Researcher: The target is an HPr domain-containing protein from Actinomycetes: MTHTYTHTVVVTDPVGLHARPIGQIVSLVKAEGVEVTLRRPGGPDVSAASALRLLAMKVKTGEEIAVVVEALDSETATRVALEIDSYINQG

The starting nanobody is: QLQLVESGGGLVQAGGSLRLSCTASGSTRLMGWFRQGPGKEREFVAVIISGSGITYYVDSVKGRFTISRDNAKNTLYLQMNSLKSEDTAVYYCAAISKSESPGKFYWGKGTRVTVSS

Co-folded model of the target and the binder:
């Protein structure tokens, strides 16, 4: 049985969700081998394993997005979600 | 490589307060607290994102616990008020190094908090 954790992130980076944090997210997702999707309200689920699809979301500063992580245990799901938050809002 | 040293645990009566501290040996992307109660999995308690300063809490501690950070001392705090027996756990400091991408959580050895009725 897997655990799913949904973490809501408000994007504070003045450039929005751009290539640098997206690259870090993709690298983390591949290294962890877990299923991660990003979702803006009312939008489709976008796999966080694809930099091109994440860039195509064109998420802007101030938008709220959901980071949905599916992992074998709840600690891993939480950790990966928080790491992704930290890349998105690395200051 | 990132080292975390926590302190502040102890025995306290229900309704009381404790403050936990955690000092990091280097710059962090985030710092936070997890806890593991008797017979339970380790669970998220609170986190502060180093760049943005944004904080998150598990619902069961909202309004009672406050996470904060002294950037000059590279030290994370958890102020725990209105403690309940359910808060009894080993509290672990966790952090991600700013210099690593992809990162990983570094963990302290934990500090025990016991809340007696």
């Amino acid at each position: 049985m897997t655990h799913t954790y949904t973490h809501t992130v408000v994007v504070t980076d003045p450039v929005g969700l751009h290539a640098r944090p997206i690259g870090q997210i993709v690298s983390l997702v591949k290294a962890e081998g877990v299923e991660v999707t990003l979702r803006r309200p009312g939008g489709p689920d976008v796999s966080a394993a694809s930099a091109l699809r994440l860039l195509a979301m064109k998420v802007k500063t101030g938008e709220e997005i959901a980071v949905v992580v599916e992992a074998l245990d709840s600690e891993t799901a939480t950790r990966v979600a928080l790491e992704i938050d930290s890349y998105i809002n690395q200051g | 490589q990132l080292q975390l040293v926590e302190s502040g645990g102890g025995l306290v009566q229900a309704g009381g307060s404790l403050r936990l501290s955690c000092t990091a040996s280097g710059s962090t992307r985030l710092m936070g607290w997890f806890r593991q109660g008797p017979g339970k999995e380790r669970e998220f308690v609170a986190v502060i994102i180093s760049g943005s300063g944004i904080t998150y809490y598990v619902d069961s501690v909202k309004g009672r616990f406050t996470i904060s950070r002294d950037n000059a001392k590279n030290t994370l705090y958890l102020q725990m008020n209105s403690l309940k027996s359910e808060d009894t756990a080993v509290y672990y400091c966790a952090a991600i190094s700013k210099s690593e991408s992809p990162g990983k959580f570094y963990w302290g050895k934990g500090t025990r908090v016991t809340v007696s009725s």

Modeller: All structures and outcomes here are computed predictions, not measurements.

Researcher: The first trial is I54S in the binder's CDR2, numbering sequentially along each chain. Ile54 only grazes the target's loop residues Thr12 and Asn89. What happens?

Modeller: The design ranks higher and becomes the parent, on which further mutations are made. Ser54 has no stable target contact, so contacts don't explain the gain. A small polar residue may simply suit a spot where isoleucine has little to pack against.

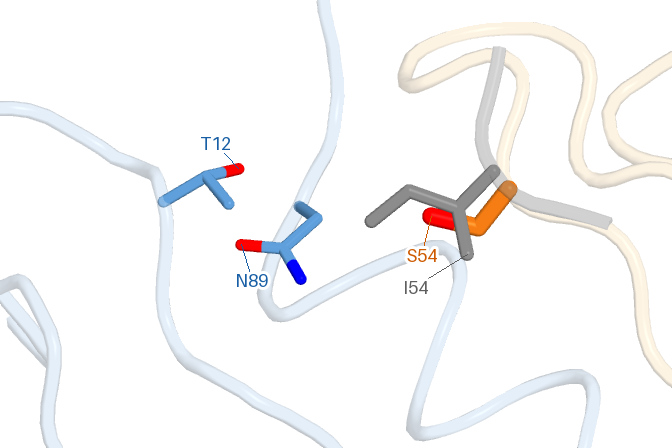
I54S beside target Thr12 and Asn89, with the old side chain gray, the new one orange and target residues blue. Throughout, dashed lines are the polar contacts of just the one model drawn; a bond that most other predictions lack is treated as absent in the text.

Researcher: L30G changes a CDR1 leucine that rests on the target's helical Leu82.

Modeller: It ranks far lower, so the parent stays. Gly30 holds no contact, and binder Phe44, Tyr56 and Pro102 lose packing against target Leu82, Asp85 and Ala31, respectively. Removing the leucine probably leaves a hydrophobic gap that loosens the surrounding interface.

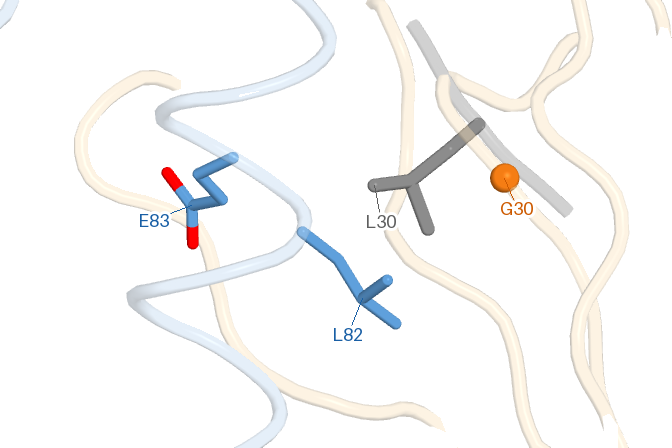
L30G with target Leu82 and Glu83.

Researcher: What about G103E with F105I, in CDR3? Gly103's backbone hydrogen-bonds to target Arg79 and Glu83, and Phe105 lies against Arg79.

Modeller: The pair ranks far lower and is dropped. The binder cannot be placed with confidence, so its new contacts are unknown and neither mutation can be blamed alone.

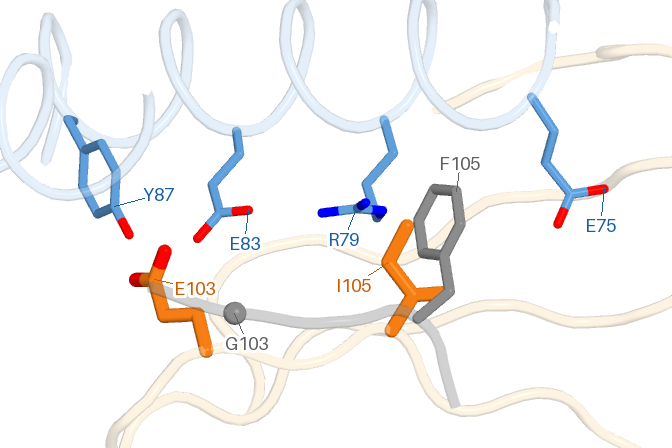
G103E and F105I laid onto the parent's pose, with target Glu75, Arg79, Glu83 and Tyr87.

Researcher: And F105R alone, replacing that ring against target Arg79?

Modeller: The modelled interface deteriorates sharply, and Phe105 stays. Arg105 still meets Arg79, but the neighbouring positive charges probably repel. Despite some new packing elsewhere, the losses include binder Arg42's salt bridge to target Glu75.

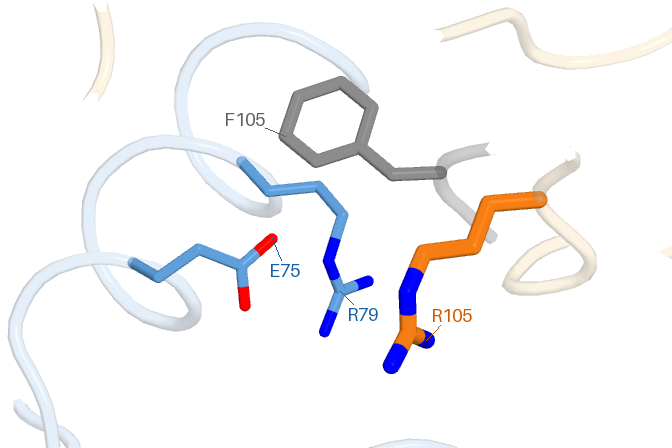
F105R with target Glu75 and Arg79.

Researcher: In CDR2, Ser52 just brushes target Asn89. How does S52R fare?

Modeller: It ranks far below the parent and is discarded. Arg52 gains a hydrogen bond to Asn89's backbone, so the contacts don't account for the drop. A long, charged side chain may be hard to accommodate beside these target loops.

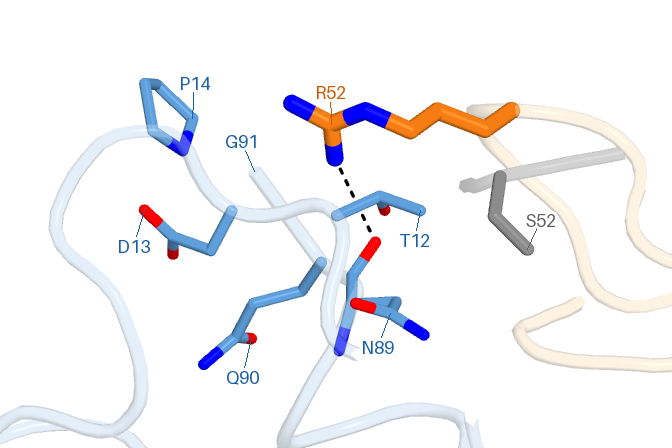
S52R with target Thr12, Asp13, Pro14, Asn89, Gln90 and Gly91.

Researcher: E100P replaces a CDR3 glutamate in marginal contact with target Glu83 and Tyr87.

Modeller: The ranking is essentially unchanged, and the parent keeps Glu100. Pro100 makes no lasting contact, while binder Ser101 loses its hydrogen bond to target Tyr87, and binder Phe44 and Pro102 lose some packing. Removing a negative charge near Glu83 might offset those losses.

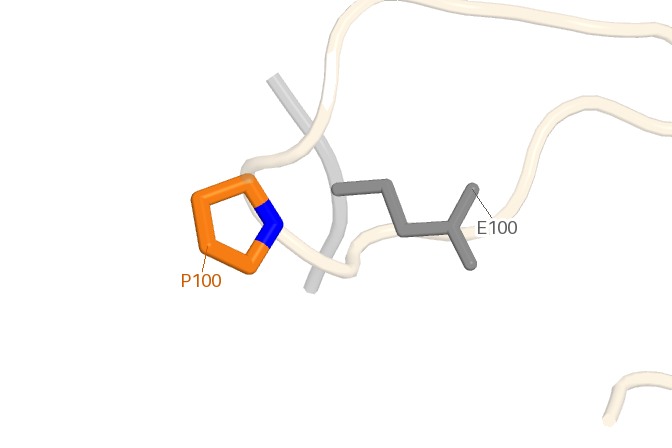
E100P, with no target residue close enough to draw.

Researcher: S52N returns to the serine at the edge of target Asn89. What does it do?

Modeller: The modelled interface improves, and S52N joins I54S in the parent. Asn52 hydrogen-bonds to target Thr12 and packs against Asn89, although binder Arg29 loses its packing on target Ser86. The neutral amide seems to reach farther than serine without arginine's bulk or charge.

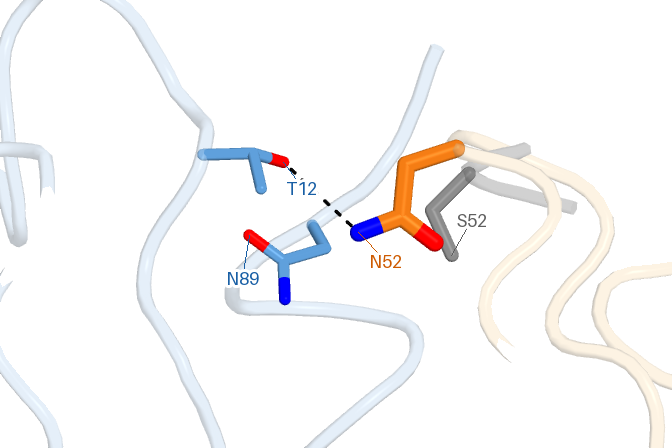
S52N with target Thr12 and Asn89.

Researcher: Next is Y56K, at the end of CDR2. Tyr56 lies against the target's strand residue His7 and helical Asp85, and hydrogen-bonds to Asp85.

Modeller: This ranks lower, so tyrosine remains. Lys56 keeps the His7 packing and hydrogen-bonds to target Thr8's backbone, but forms no salt bridge with Asp85. Losing the link to that aspartate is the likely cost.

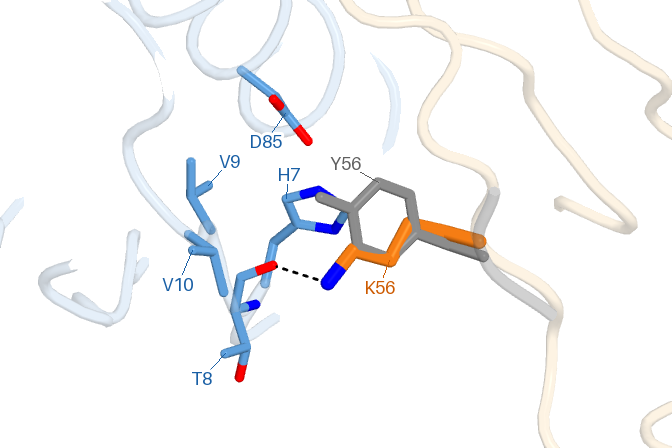
Y56K with target His7, Thr8 and Asp85.

Researcher: What if Y56P replaces the same tyrosine on target His7 and Asp85?

Modeller: The modelled interface deteriorates greatly, and the parent stands. Pro56 contacts target His7 and Leu82 but not Asp85. Gains elsewhere, including a hydrogen bond from binder Glu41 to target Ser74, apparently cannot compensate, and proline may also strain the binder's strand.

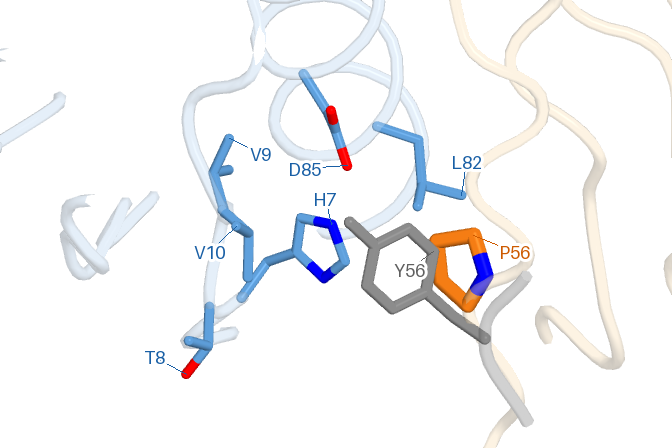
Y56P with target His7, Leu82 and Asp85.

Researcher: And Y56L, offering target His7 and Asp85 a leucine in place of the ring?

Modeller: It ranks much lower and is set aside. Leu56 only skims target His7 and Leu82, and binder Asn52 loses its hold on target Thr12 and Asn89. Hydrophobicity alone seems a poor substitute for tyrosine's reach and hydroxyl.

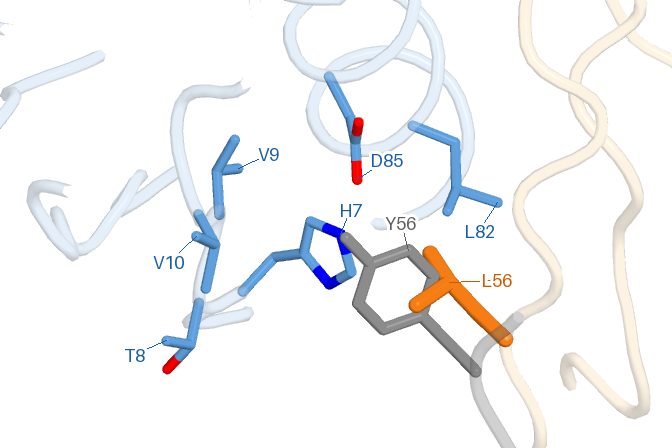
Y56L with target His7, Leu82 and Asp85.

Researcher: I96L and K104P come together in CDR3. Ile96 sits against target Glu83, while Lys104 scarcely reaches target Arg79.

Modeller: Together they rank higher, and both enter the parent. Leu96 still packs against Glu83, Pro104 has no persistent contact, and binder Trp107 gains packing on Arg79. Leucine may fit better, or proline may steady the loop while removing a positive charge near Arg79. The trial doesn't separate these effects.

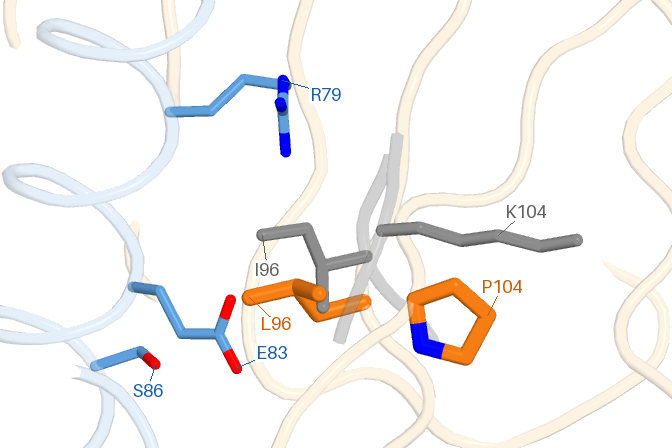
I96L and K104P with target Arg79, Glu83 and Ser86.

Researcher: How about Y56N with G103N? Tyr56 spans target His7 and Asp85, and in this parent Gly103's backbone hydrogen-bonds to target Glu83.

Modeller: There is a large deterioration in the modelled interface, and neither is kept. Asn56 packs against and hydrogen-bonds to His7 but misses Asp85, while Asn103 has no stable contact. Binder Phe34 also comes away from target Glu75 and Arg79. Either mutation could be responsible, since each gives up a bond to a target carboxylate.

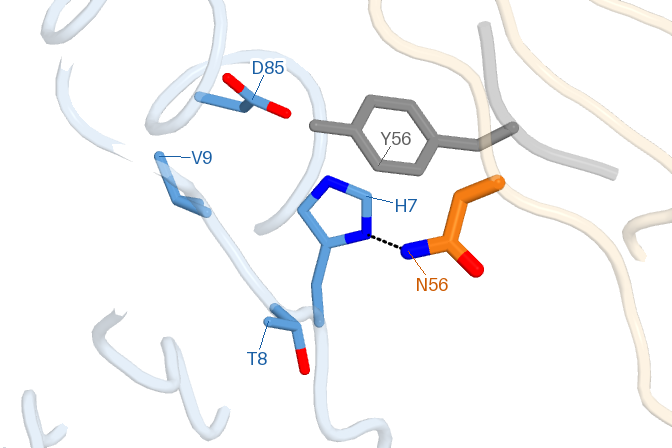
Y56N with target His7, Thr8, Val9 and Asp85.

Researcher: G103R changes only that glycine, with its backbone bond to target Glu83.

Modeller: The design ranks far lower, leaving Gly103 in place. Arg103 merely grazes target Glu32, Arg79 and Glu83, and the backbone bond disappears, as does the packing of binder Ser101 on target Tyr87 and binder Trp107 on Arg79. The loop probably needs glycine's small size or flexibility to approach the helix.

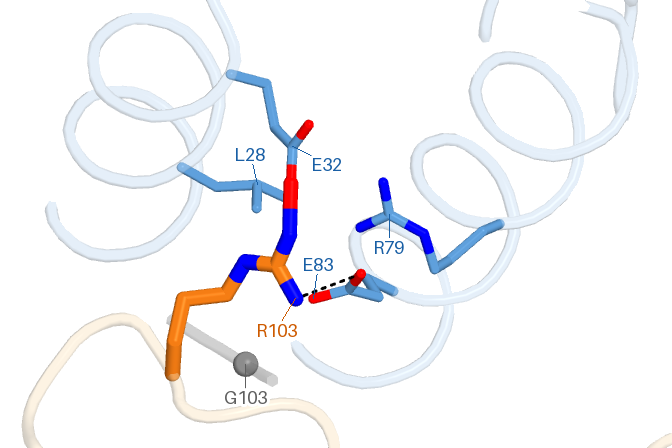
G103R with target Leu28, Glu32, Arg79 and Glu83.

Researcher: I49L swaps one isomer for another in CDR2, where Ile49 rests on target Asp85 and Ser86. What follows?

Modeller: The modelled interface deteriorates severely, so isoleucine stays. Leu49 retains only Asp85, and the pose shifts. Binder Arg29 trades target Tyr87 and Gln90 for a salt bridge with Glu83, and binder Phe34 leaves target Glu75. Isoleucine's branching close to the backbone probably helps seat the binder on this helix.

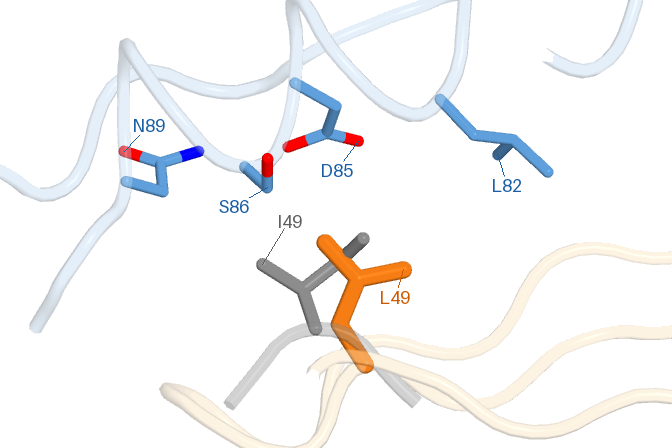
I49L with target Leu82, Asp85, Ser86 and Asn89.

Researcher: Y56T is paired with F105Y. The old residues contact target His7 and Asp85, and target Arg79, respectively.

Modeller: That combination ranks lower and isn't carried forward. Thr56 keeps only His7, whereas Tyr105 preserves the Arg79 packing and adds a hydrogen bond to its backbone. Binder Arg29 and Ser101 switch partners. Losing Asp85 would fit the other trials at position 56, but F105Y's own effect is unknown.

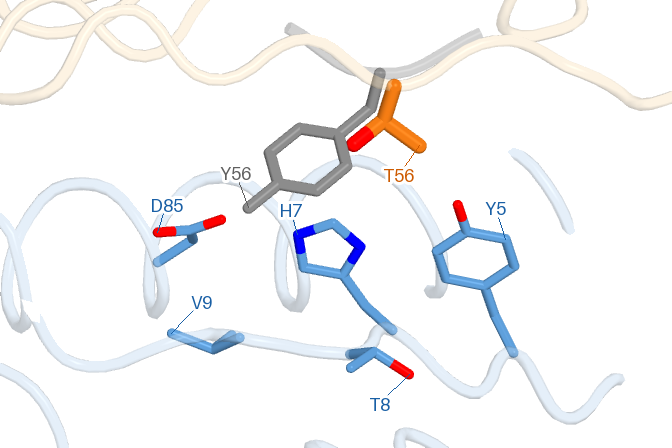
Y56T with target Tyr5, His7 and Asp85.

Researcher: In CDR3, Ser101 both touches and hydrogen-bonds to target Tyr87. Where does S101Y rank?

Modeller: About level with the parent, which keeps serine. Tyr101 lies against target Gln24, Ser27 and Tyr87 but lacks the hydrogen bond. Broader packing may roughly balance the lost polar contact.

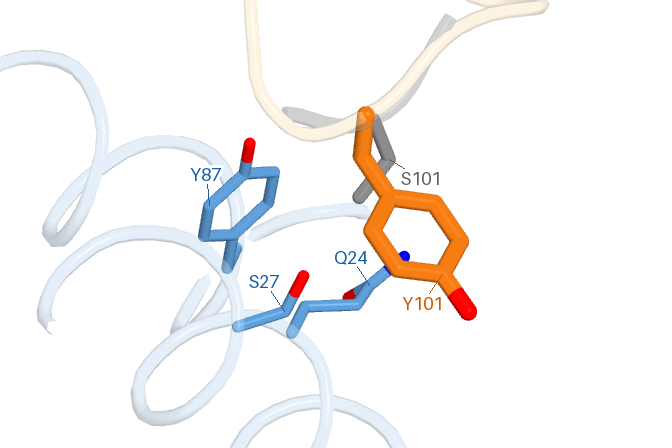
S101Y with target Gln24, Ser27 and Tyr87.

Researcher: G51Y adds a ring in CDR2, where Gly51 lightly touches target Asn89 and Gln90.

Modeller: It ranks far lower, and glycine is retained. Tyr51 packs against target Asn89, Gln90 and Gly91, but binder Ile49 loses target Ser86, Asn52 loses its packing on Asn89, and Ser101 loses its bond to target Tyr87. The ring probably pushes established contacts apart.

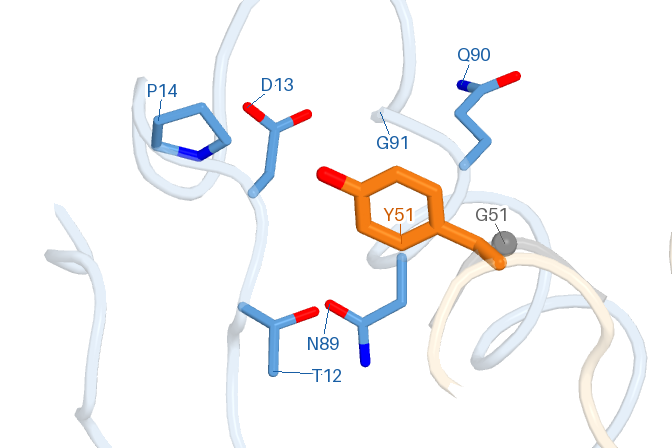
G51Y with target Thr12, Asn89, Gln90 and Gly91.

Researcher: Which design is best overall?

Modeller: The one carrying S52N, I54S, I96L and K104P. It ranks far higher than the start, and its interface is predicted with confidence. Its sequence is: QLQLVESGGGLVQAGGSLRLSCTASGSTRLMGWFRQGPGKEREFVAVIISGNGSTYYVDSVKGRFTISRDNAKNTLYLQMNSLKSEDTAVYYCAALSKSESPGPFYWGKGTRVTVSS

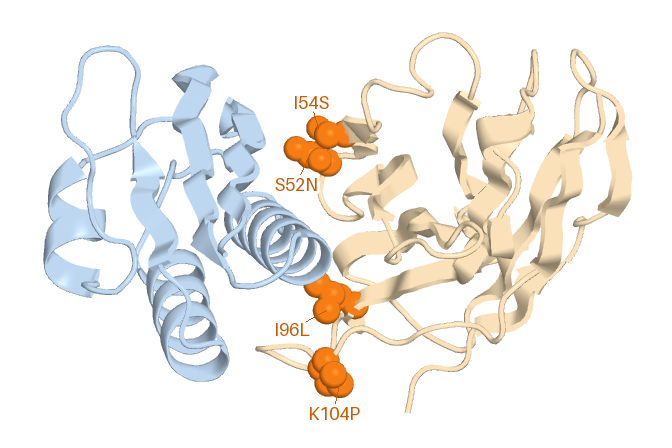
The final complex, with the target pale blue, the binder pale orange and side chains that differ from the start as orange spheres.

Researcher: What does this target want from a binder?

Modeller: The predictions favor closely fitted hydrophobic side chains along the target helix from Glu75 to Tyr87. Binder Leu30, Phe44 and Val47 gather around target Leu82, Ile49 covers Asp85 and Ser86, and Leu96 meets Glu83. The binder's aromatic Phe34, Phe105 and Trp107 lie against target Arg79, while its Pro102 reaches target Leu28.

They also favor particular polar links: tyrosine at binder position 56, spanning target His7 and Asp85; asparagine at 52, reaching target Thr12 and Asn89; and glycine at 103, offering its backbone to target Glu83. Binder Arg42 pairs with target Glu75, and binder Arg29 holds target Tyr87 and Gln90, though no trial mutates either arginine. Serine suits position 54, position 101 accepts serine or tyrosine, and Leu96 and Pro104 are supported only as a pair.

The predictions argue against stripping the side chain from binder position 30, changing the branching at 49, placing a large ring at 51 or arginine at 52 or 103, giving up the Asp85 link at 56, or facing target Arg79 with a positive charge at 105.